A binder for this site has to satisfy two kinds of chemistry at once. The target, a nucleoside 2-deoxyribosyltransferase from Nitrobacteraceae, presents loops carrying the acids D96, E127 and D147, which call for positive charge. Between and beside them lie greasy surfaces: F31, F95 and L125 in loops, and A33, M37, I38 and I148 on helices. A side chain that suits one patch may be wrong a few ångströms away.

Target sequence: MSSAVSLRHDDLPTADHFAAKRVVVCGSMAFAAQIRMIKDQLDTLNVRAVVPDDVDGDLKLYDTGSYLAFKKAVSVAHINKIKDPRTYAVLVANFDKNGIYGYVGANTFAEISVAFSSRKKIFLLSEIPPQYADELTAWGAIALNGDIPRLVRMYEQSCRHATAQLRFPQF

The binder was a nanobody, a single antibody domain that grips mainly through three loops, CDR1, CDR2 and CDR3. Residues are numbered sequentially along each chain.

Starting binder sequence: EVKLVESGGGLVQPGGSLRLSCAASGSISSRSNMGWYRQTPGKQRDLVADIINGRLILYGDSVKGRFTISRDNTKNTVYLQMNSLKPEDTAVYYCYGNSGEYGKYWGQGTQVTVSS

Here is the predicted structure of the unmutated complex.
């Protein structure tokens, strides 16, 4: 959030500017094409979506000489996206992999735990996998099973709620 | 074991239509992901359309509005209706599936050529 916030009511940012929440998409780069298409669909549905830098082709910005330095930079950038105050939720693009329906790998689970710690909503594109099921269930992860409209409705409700919260009480 | 068999490719004039079919043998869950990729010579396979969890439909930008993917679970078959075809749609089209049980699996491909 880069906008200045005034103490006077009529100086507050407009509802669109301040209430513009976003959804951070997480998932394996093995499915980068699907993740890119999910972002485009969410954009069409007026859900602001952010994807990992390596999905958007922002890898060129890291220009590192080693795999470990590259991996650290990508991880830090993505974690910062999740923690951002504008972030309403993460959407985990958990496609089937490694014999598991709705697979969640260790890297993605670490990002989910950052979302949980930062009090963000956790959506799984598919179902809750047996791996990490206790944590994901206890943390309130919502298994969409492809029901993107459900996420859109919840996002829209969150944006309306945030807009209502912008007003200061009358004295 | 799951085998995917594509059919319906061929030569068509610009502005024409084709319908690709992909029949799956074996037991495939209705929630598995199924879709279509295409590959032109010298390039990587591009995702054309995908049905995720039997429910979410995704299209690549270059085909959105012209192509329609659909699935008939009773026949274990995925279709790609391709309308308003353009020369840049010329490619080998591959059916693919992705499931927890079998991972990713591919058909042999079917050639689509759009030329006057």
């Amino acid at each position: 959030m880069s906008s200045a916030v005034s103490l006077r009511h009529d100086d507050l940012p407009t509802a669109d500017h301040f209430a513009a929440k976003r959804v951070v998409v997480c998932g394996s780069m093995a499915f980068a094409a699907q993740i890119r298409m999910i972002k485009d669909q969410l954009d069409t549905l007026n859900v602001r979506a952010v994807v990992p830098d390596d999905v958007d082709g922002d890898l060129k910005l890291y220009d590192t000489g080693s795999y470990l330095a590259f991996k650290k930079a990508v991880s830090v950038a993505h974690i910062n996206k999740i923690k951002d105050p504008r972030t309403y939720a993460v959407l985990v693009a958990n496609f089937d992999k490694n014999g598991i329906y709705g697979y969640v790998g260790a890297n993605t689970f670490a990002e989910i735990s950052v979302a949980f710690s930062s009090r963000k909503k956790i959506f799984l594109l598919s179902e809750i996998p047996p791996q990490y099921a206790d944590e994901l269930t206890a943390w309130g992860a919502i298994a969409l099973n492809g029901d993107i409209p459900r996420l859109v409705r919840m996002y829209e409700q969150s944006c309306r709620h945030a807009t209502a919260q912008l007003r200061f009480p009358q004295f | 074991e799951v085998k995917l068999v594509e059919s319906g490719g061929g030569l068509v004039q610009p502005g024409g239509s084709l319908r690709l079919s992909c029949a799956a043998s074996g037991s495939i869950s209705s929630r598995s992901n199924m879709g279509w990729y295409r590959q032109t010579p010298g390039k990587q396979r591009d995702l054309v359309a995908d049905i995720i969890n039997g429910r979410l439909i995704l299209y690549g930008d270059s085909v959105k509005g012209r192509f329609t993917i659909s699935r008939d679970n009773t026949k274990n078959t995925v279709y790609l209706q391709m309308n308003s075809l353009k020369p840049e749609d010329t490619a080998v089209y591959y059916c693919y599936g992705n499931s927890g049980e079998y991972g990713k699996y591919w058909g042999q491909g079917t050639q689509v050529t759009v030329s006057s």

In the starting model, the binder's R31 and R55 faced the target's acids, its L47, L56 and L58 covered the helices, and CDR3 lay near F31 and D96. Both the structures and the binding outcomes described here were computed, not measured, so each effect is a prediction. Each mutant was compared with the parent, the best design up to that point.

Here E101→L, a change in CDR3, was examined. Binding to the target was predicted to be diminished by it, so the parent stayed as it was. The binder's E101 had only grazed the target's Y101, and L101 could not be placed reliably in the model. The change swapped a charged side chain for a greasy one, but with so little contact to lose, the contacts do not really explain the result.

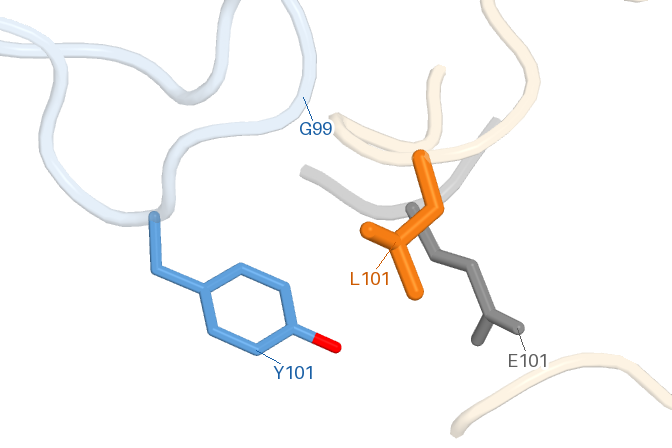
Close-up of E101→L near the target's G99 and Y101, with the old side chain in gray, the new one in orange and the target's residues in blue. Throughout, dashed lines are the polar contacts of just the one model drawn; the text follows the consensus of the predictions, so the two can differ.

Mutant I57→K, in CDR2, behaved in the predictions as an improved binder, and it became the new parent. Residue 57 held the target's Q41 through its own backbone, and that hydrogen bond was the same before and after. The side chain itself had no target partner, so lysine may simply have suited an open position better than greasy isoleucine. Elsewhere, the binder's I52 came to rest against L125, though this small shift does not clearly account for the gain.

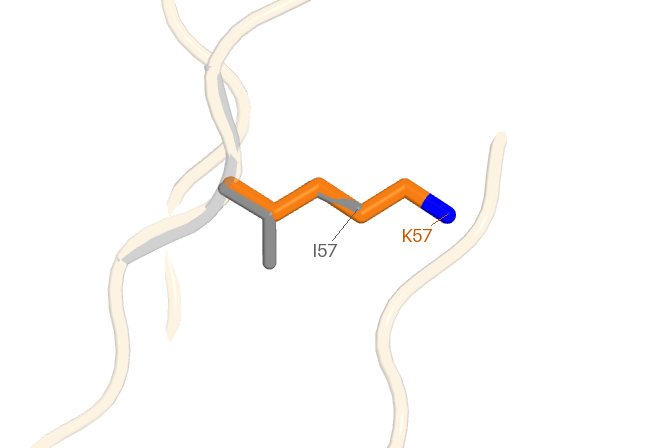
Close-up of I57→K, where no target residue is close enough to be drawn.

After N53→L, also in CDR2, the binder was predicted to show parity in affinity with the parent, which was kept. N53 had hydrogen-bonded to S126 and lain against S126 and N145. L53 gave up the hydrogen bond and touched L125 and S126 instead. Greasy contact with L125 probably made up for the lost polar one, while contacts made by the binder's S29, I52 and R55 also dropped away.

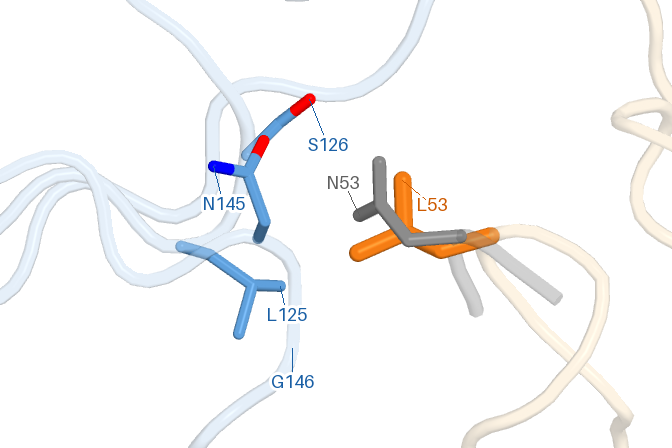
Close-up of N53→L with the target's L125, S126, N145 and G146.

With N98→K in place, in CDR3, the target was predicted to be engaged far worse than by the parent, so the change was not carried forward. The side chain of N98 had hydrogen-bonded to the backbone of D96. K98 had no dependable position in the model, even though an acid lay nearby. Lysine is longer and lacks asparagine's amide group, so it was probably a poor substitute in that bond.

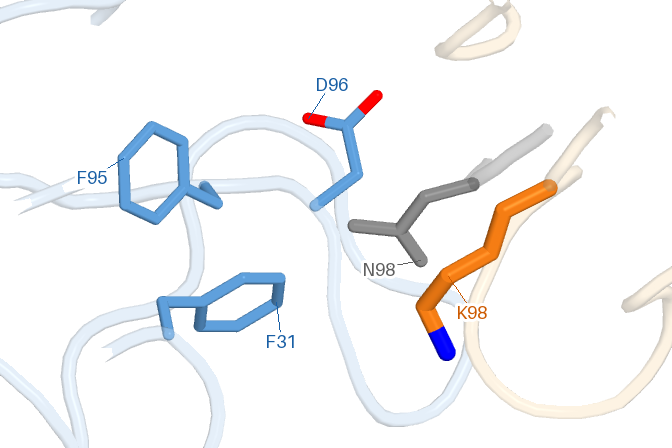
Close-up of N98→K with the target's F31, F95 and D96.

Here S32→L, in CDR1, was examined. Binding to the target was predicted to be greatly diminished by it, and the parent was retained. S32 was small and polar and only just reached D96. The model gave L32 no trustworthy placement. A larger, greasy side chain beside an acid is a likely mismatch, since it can neither pair with the charge nor hide from water there.

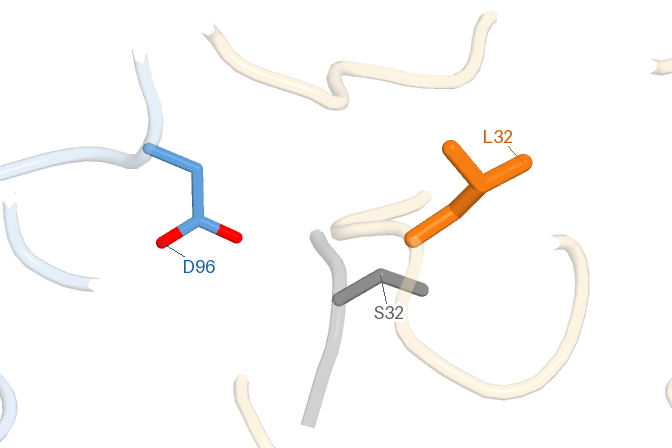
Close-up of S32→L beside the target's D96, with the mutant laid onto the parent's pose.

Mutant R31→N, in CDR1, behaved in the predictions as a severely compromised binder, and the parent went on unchanged. R31 had formed a salt bridge with E127 and a hydrogen bond to N145. N31 is shorter and uncharged, and its position could not be modelled with confidence. The likeliest reason for the large loss is that E127 was left without its positive partner.

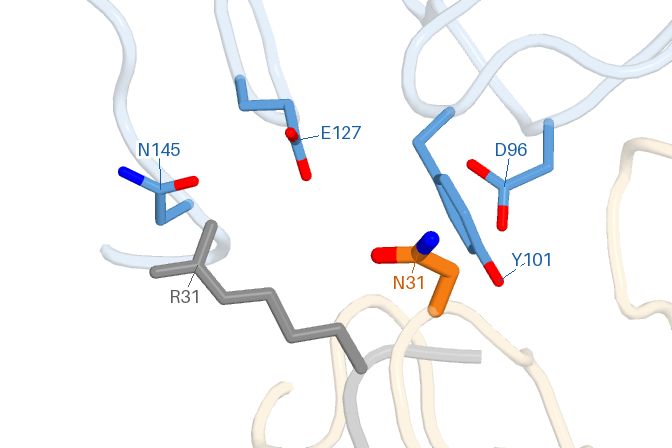
Close-up of R31→N with the target's D96, Y101, E127 and N145, with the mutant laid onto the parent's pose.

After N53→G, the binder was predicted to show a large loss in affinity relative to the parent, which still carried N53. Glycine has no side chain, so it could offer neither asparagine's hydrogen bond to S126 nor its contact with S126 and N145. The modelled placement of G53 was also unreliable. Since leucine had held its own here, the position seems to need a side chain of some substance more than it needs that particular hydrogen bond.

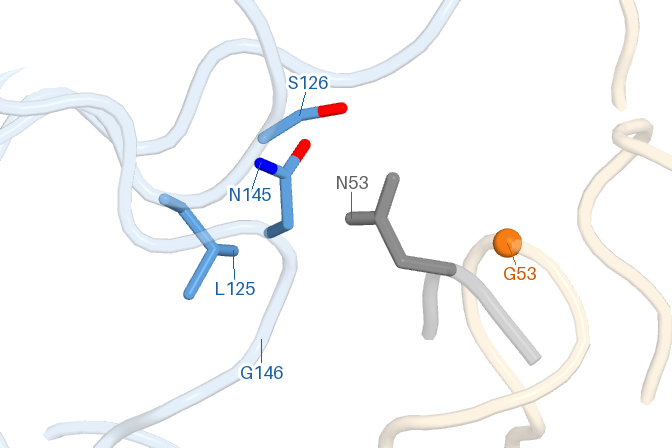
Close-up of N53→G with the target's L125, S126, N145 and G146.

With N98→A in place, the target was predicted to be engaged far worse than by the parent, so N98 remained. Alanine is small and nonpolar and cannot make the side-chain hydrogen bond to the backbone of D96. A98 was not confidently positioned either. Together with the lysine mutant, this suggests that the amide of N98 does real work.

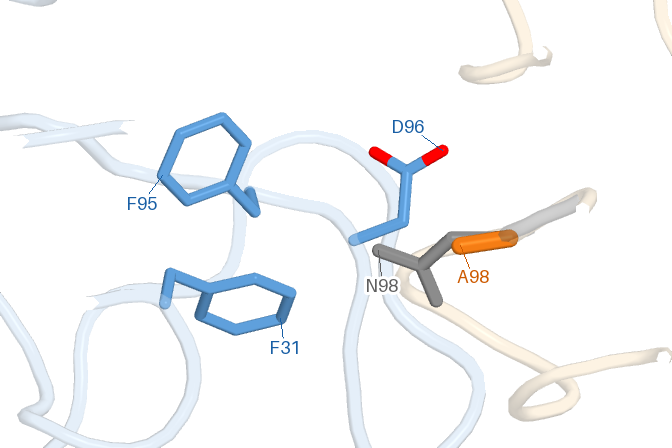
Close-up of N98→A with the target's F31, F95 and D96, with the mutant laid onto the parent's pose.

Here K104→M, near the end of CDR3, was examined. Binding to the target was predicted to be diminished by it, and the change was dropped. K104 had lain against the ring of F31, whereas M104 kept no lasting contact with the target. Methionine is also long and flexible, so the missing positive charge is a plausible cause, though the contacts alone do not prove it.

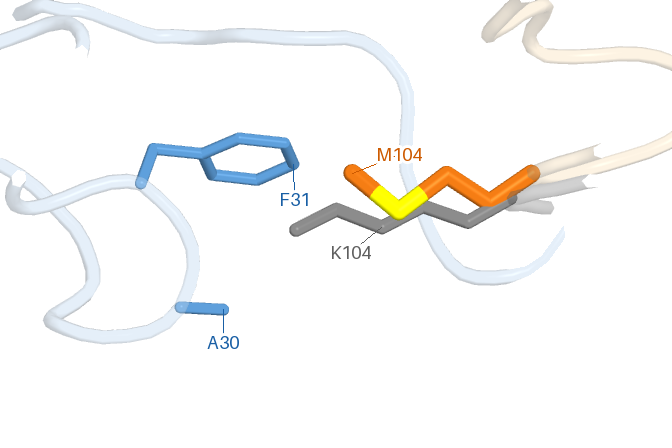
Close-up of K104→M with the target's A30 and F31.

Mutant N98→Q behaved in the predictions as a compromised binder, and the parent kept its asparagine. Glutamine has the same amide group on a chain one carbon longer. In the model it lost the hydrogen bond to the backbone of D96 and lay against F31 instead. The whole binder also shifted, exchanging some CDR2 contacts for others. The extra length probably put the amide out of register, so the right chemical group was not enough by itself.

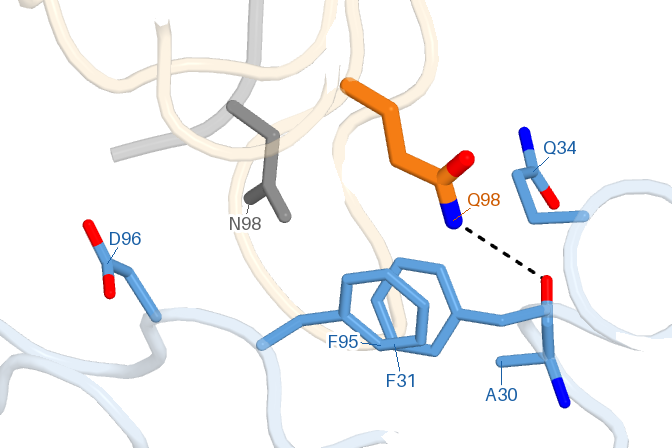
Close-up of N98→Q with the target's A30, F31, Q34, F95 and D96.

After R55→Y, in CDR2, the binder was predicted to show a large loss in affinity relative to the parent, which therefore stood. R55 had formed a salt bridge with D147 and lain along it. Y55 could not be placed with any certainty. Tyrosine is large and can hydrogen-bond, but it carries no positive charge to answer the acid, which is the probable reason for the loss.

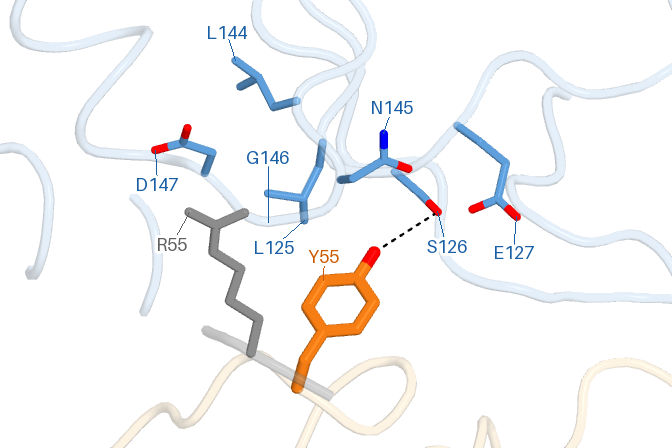
Close-up of R55→Y with the target's L125, S126, E127, L144, N145, G146 and D147.

With N53→F in place, the target was predicted to be engaged about as well as by the parent, and N53 was kept. F53 lost the hydrogen bond to S126 but touched F95, L125 and S126. As with leucine, greasy contact probably offset the lost polar one, and the same contacts of S29, I52 and R55 fell away.

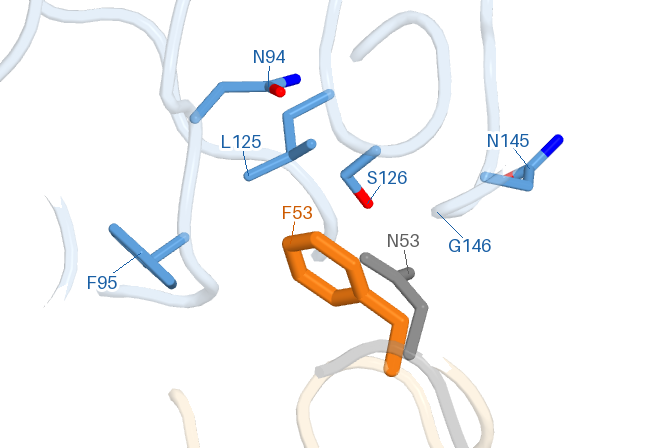
Close-up of N53→F with the target's N94, F95, L125, S126, N145 and G146.

Here N33→I, in CDR1, was examined. Binding to the target was predicted to be greatly diminished by it, so the parent did not change. N33 had only brushed F95, and I33 found no settled position in the model. A greasy side chain near a phenylalanine might look promising, but isoleucine is stiff and branched and lacks the amide, which may be why it did not suit.

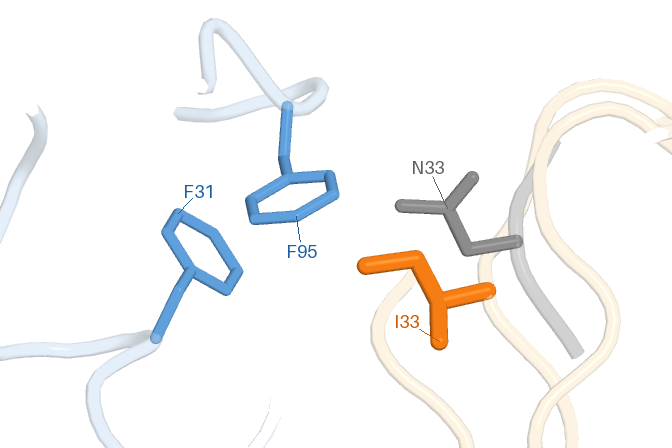
Close-up of N33→I with the target's F31 and F95.

Mutant N33→Q behaved in the predictions as an improved binder and replaced the parent. Q33 lay firmly against F95, which N33 had barely reached. Glutamine keeps the amide and adds length and flexibility, a likely reason for the better fit. The gain came despite the loss of S29's contact with Y101 and of a backbone hydrogen bond between the binder's G100 and the target's G99.

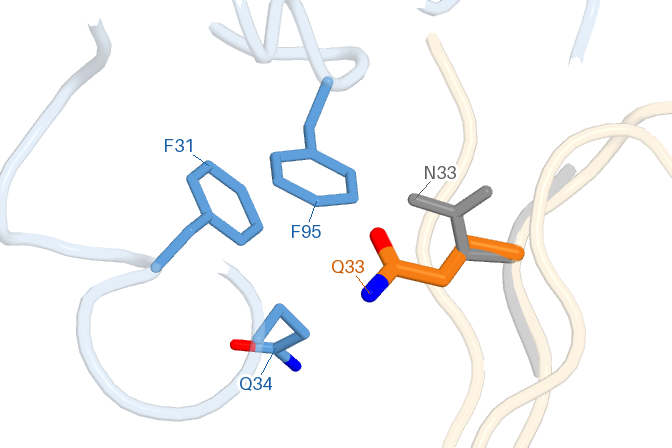
Close-up of N33→Q with the target's F31, Q34 and F95.

After L56→D, in CDR2, the binder was predicted to show a large loss in affinity relative to the parent, which was left intact. L56 had covered G146 and I148. D56 had no reliable modelled position. An acid is poorly matched to greasy I148, and the target's own D147 lies next to it in sequence, so repulsion may have added to the harm.

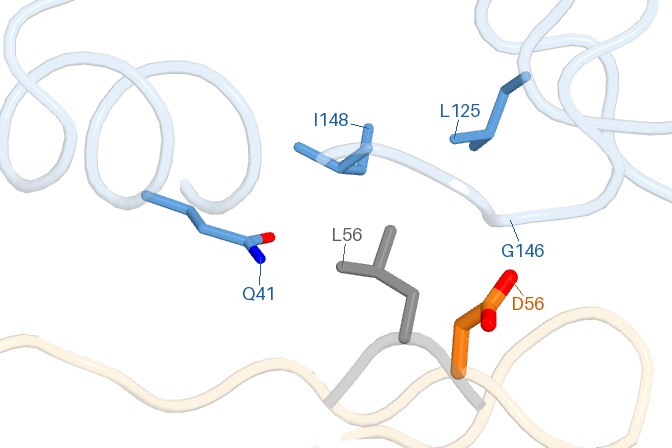
Close-up of L56→D with the target's Q41, L125, G146 and I148.

The best design overall was therefore the starting nanobody with I57→K + N33→Q, predicted to bind far better than the start. Its modelled interface carries only moderate confidence.

Final binder sequence: EVKLVESGGGLVQPGGSLRLSCAASGSISSRSQMGWYRQTPGKQRDLVADIINGRLKLYGDSVKGRFTISRDNTKNTVYLQMNSLKPEDTAVYYCYGNSGEYGKYWGQGTQVTVSS

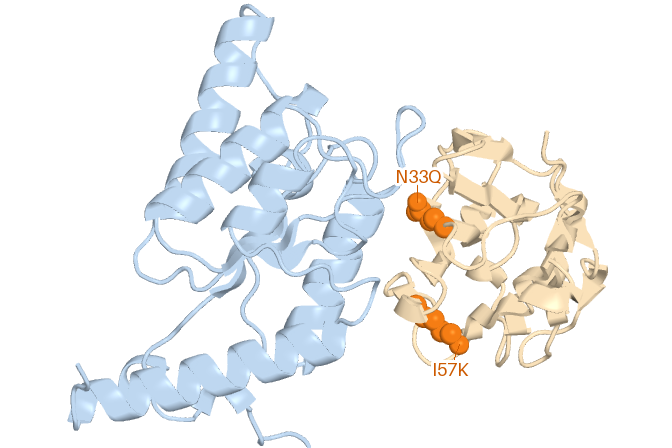
The whole final complex, with the target in pale blue, the binder in pale orange and the side chains that differ from the start shown as orange spheres.

Taken together, the predictions favor a binder that meets this target's acids with positive charge: R31 toward E127 and R55 toward D147, since an uncharged replacement at either position was costly. They favor asparagine at 98, where lysine, alanine and even glutamine all fell short. At 33 they favor glutamine, long enough to lie on F95 yet still polar, over isoleucine. Position 53 is more forgiving: asparagine, leucine and phenylalanine came out about level, but glycine did not. Position 56 calls for a greasy side chain over I148, not an acid, and 32 appears to want something small and polar rather than leucine. Lysine is favored over isoleucine at 57, and the original charged residues over the greasy ones tried at 101 and 104, though the reasons there are less certain. L47 and L58 cover the helix around Q34 and M37 in the model, but neither was varied, so their importance remains an inference.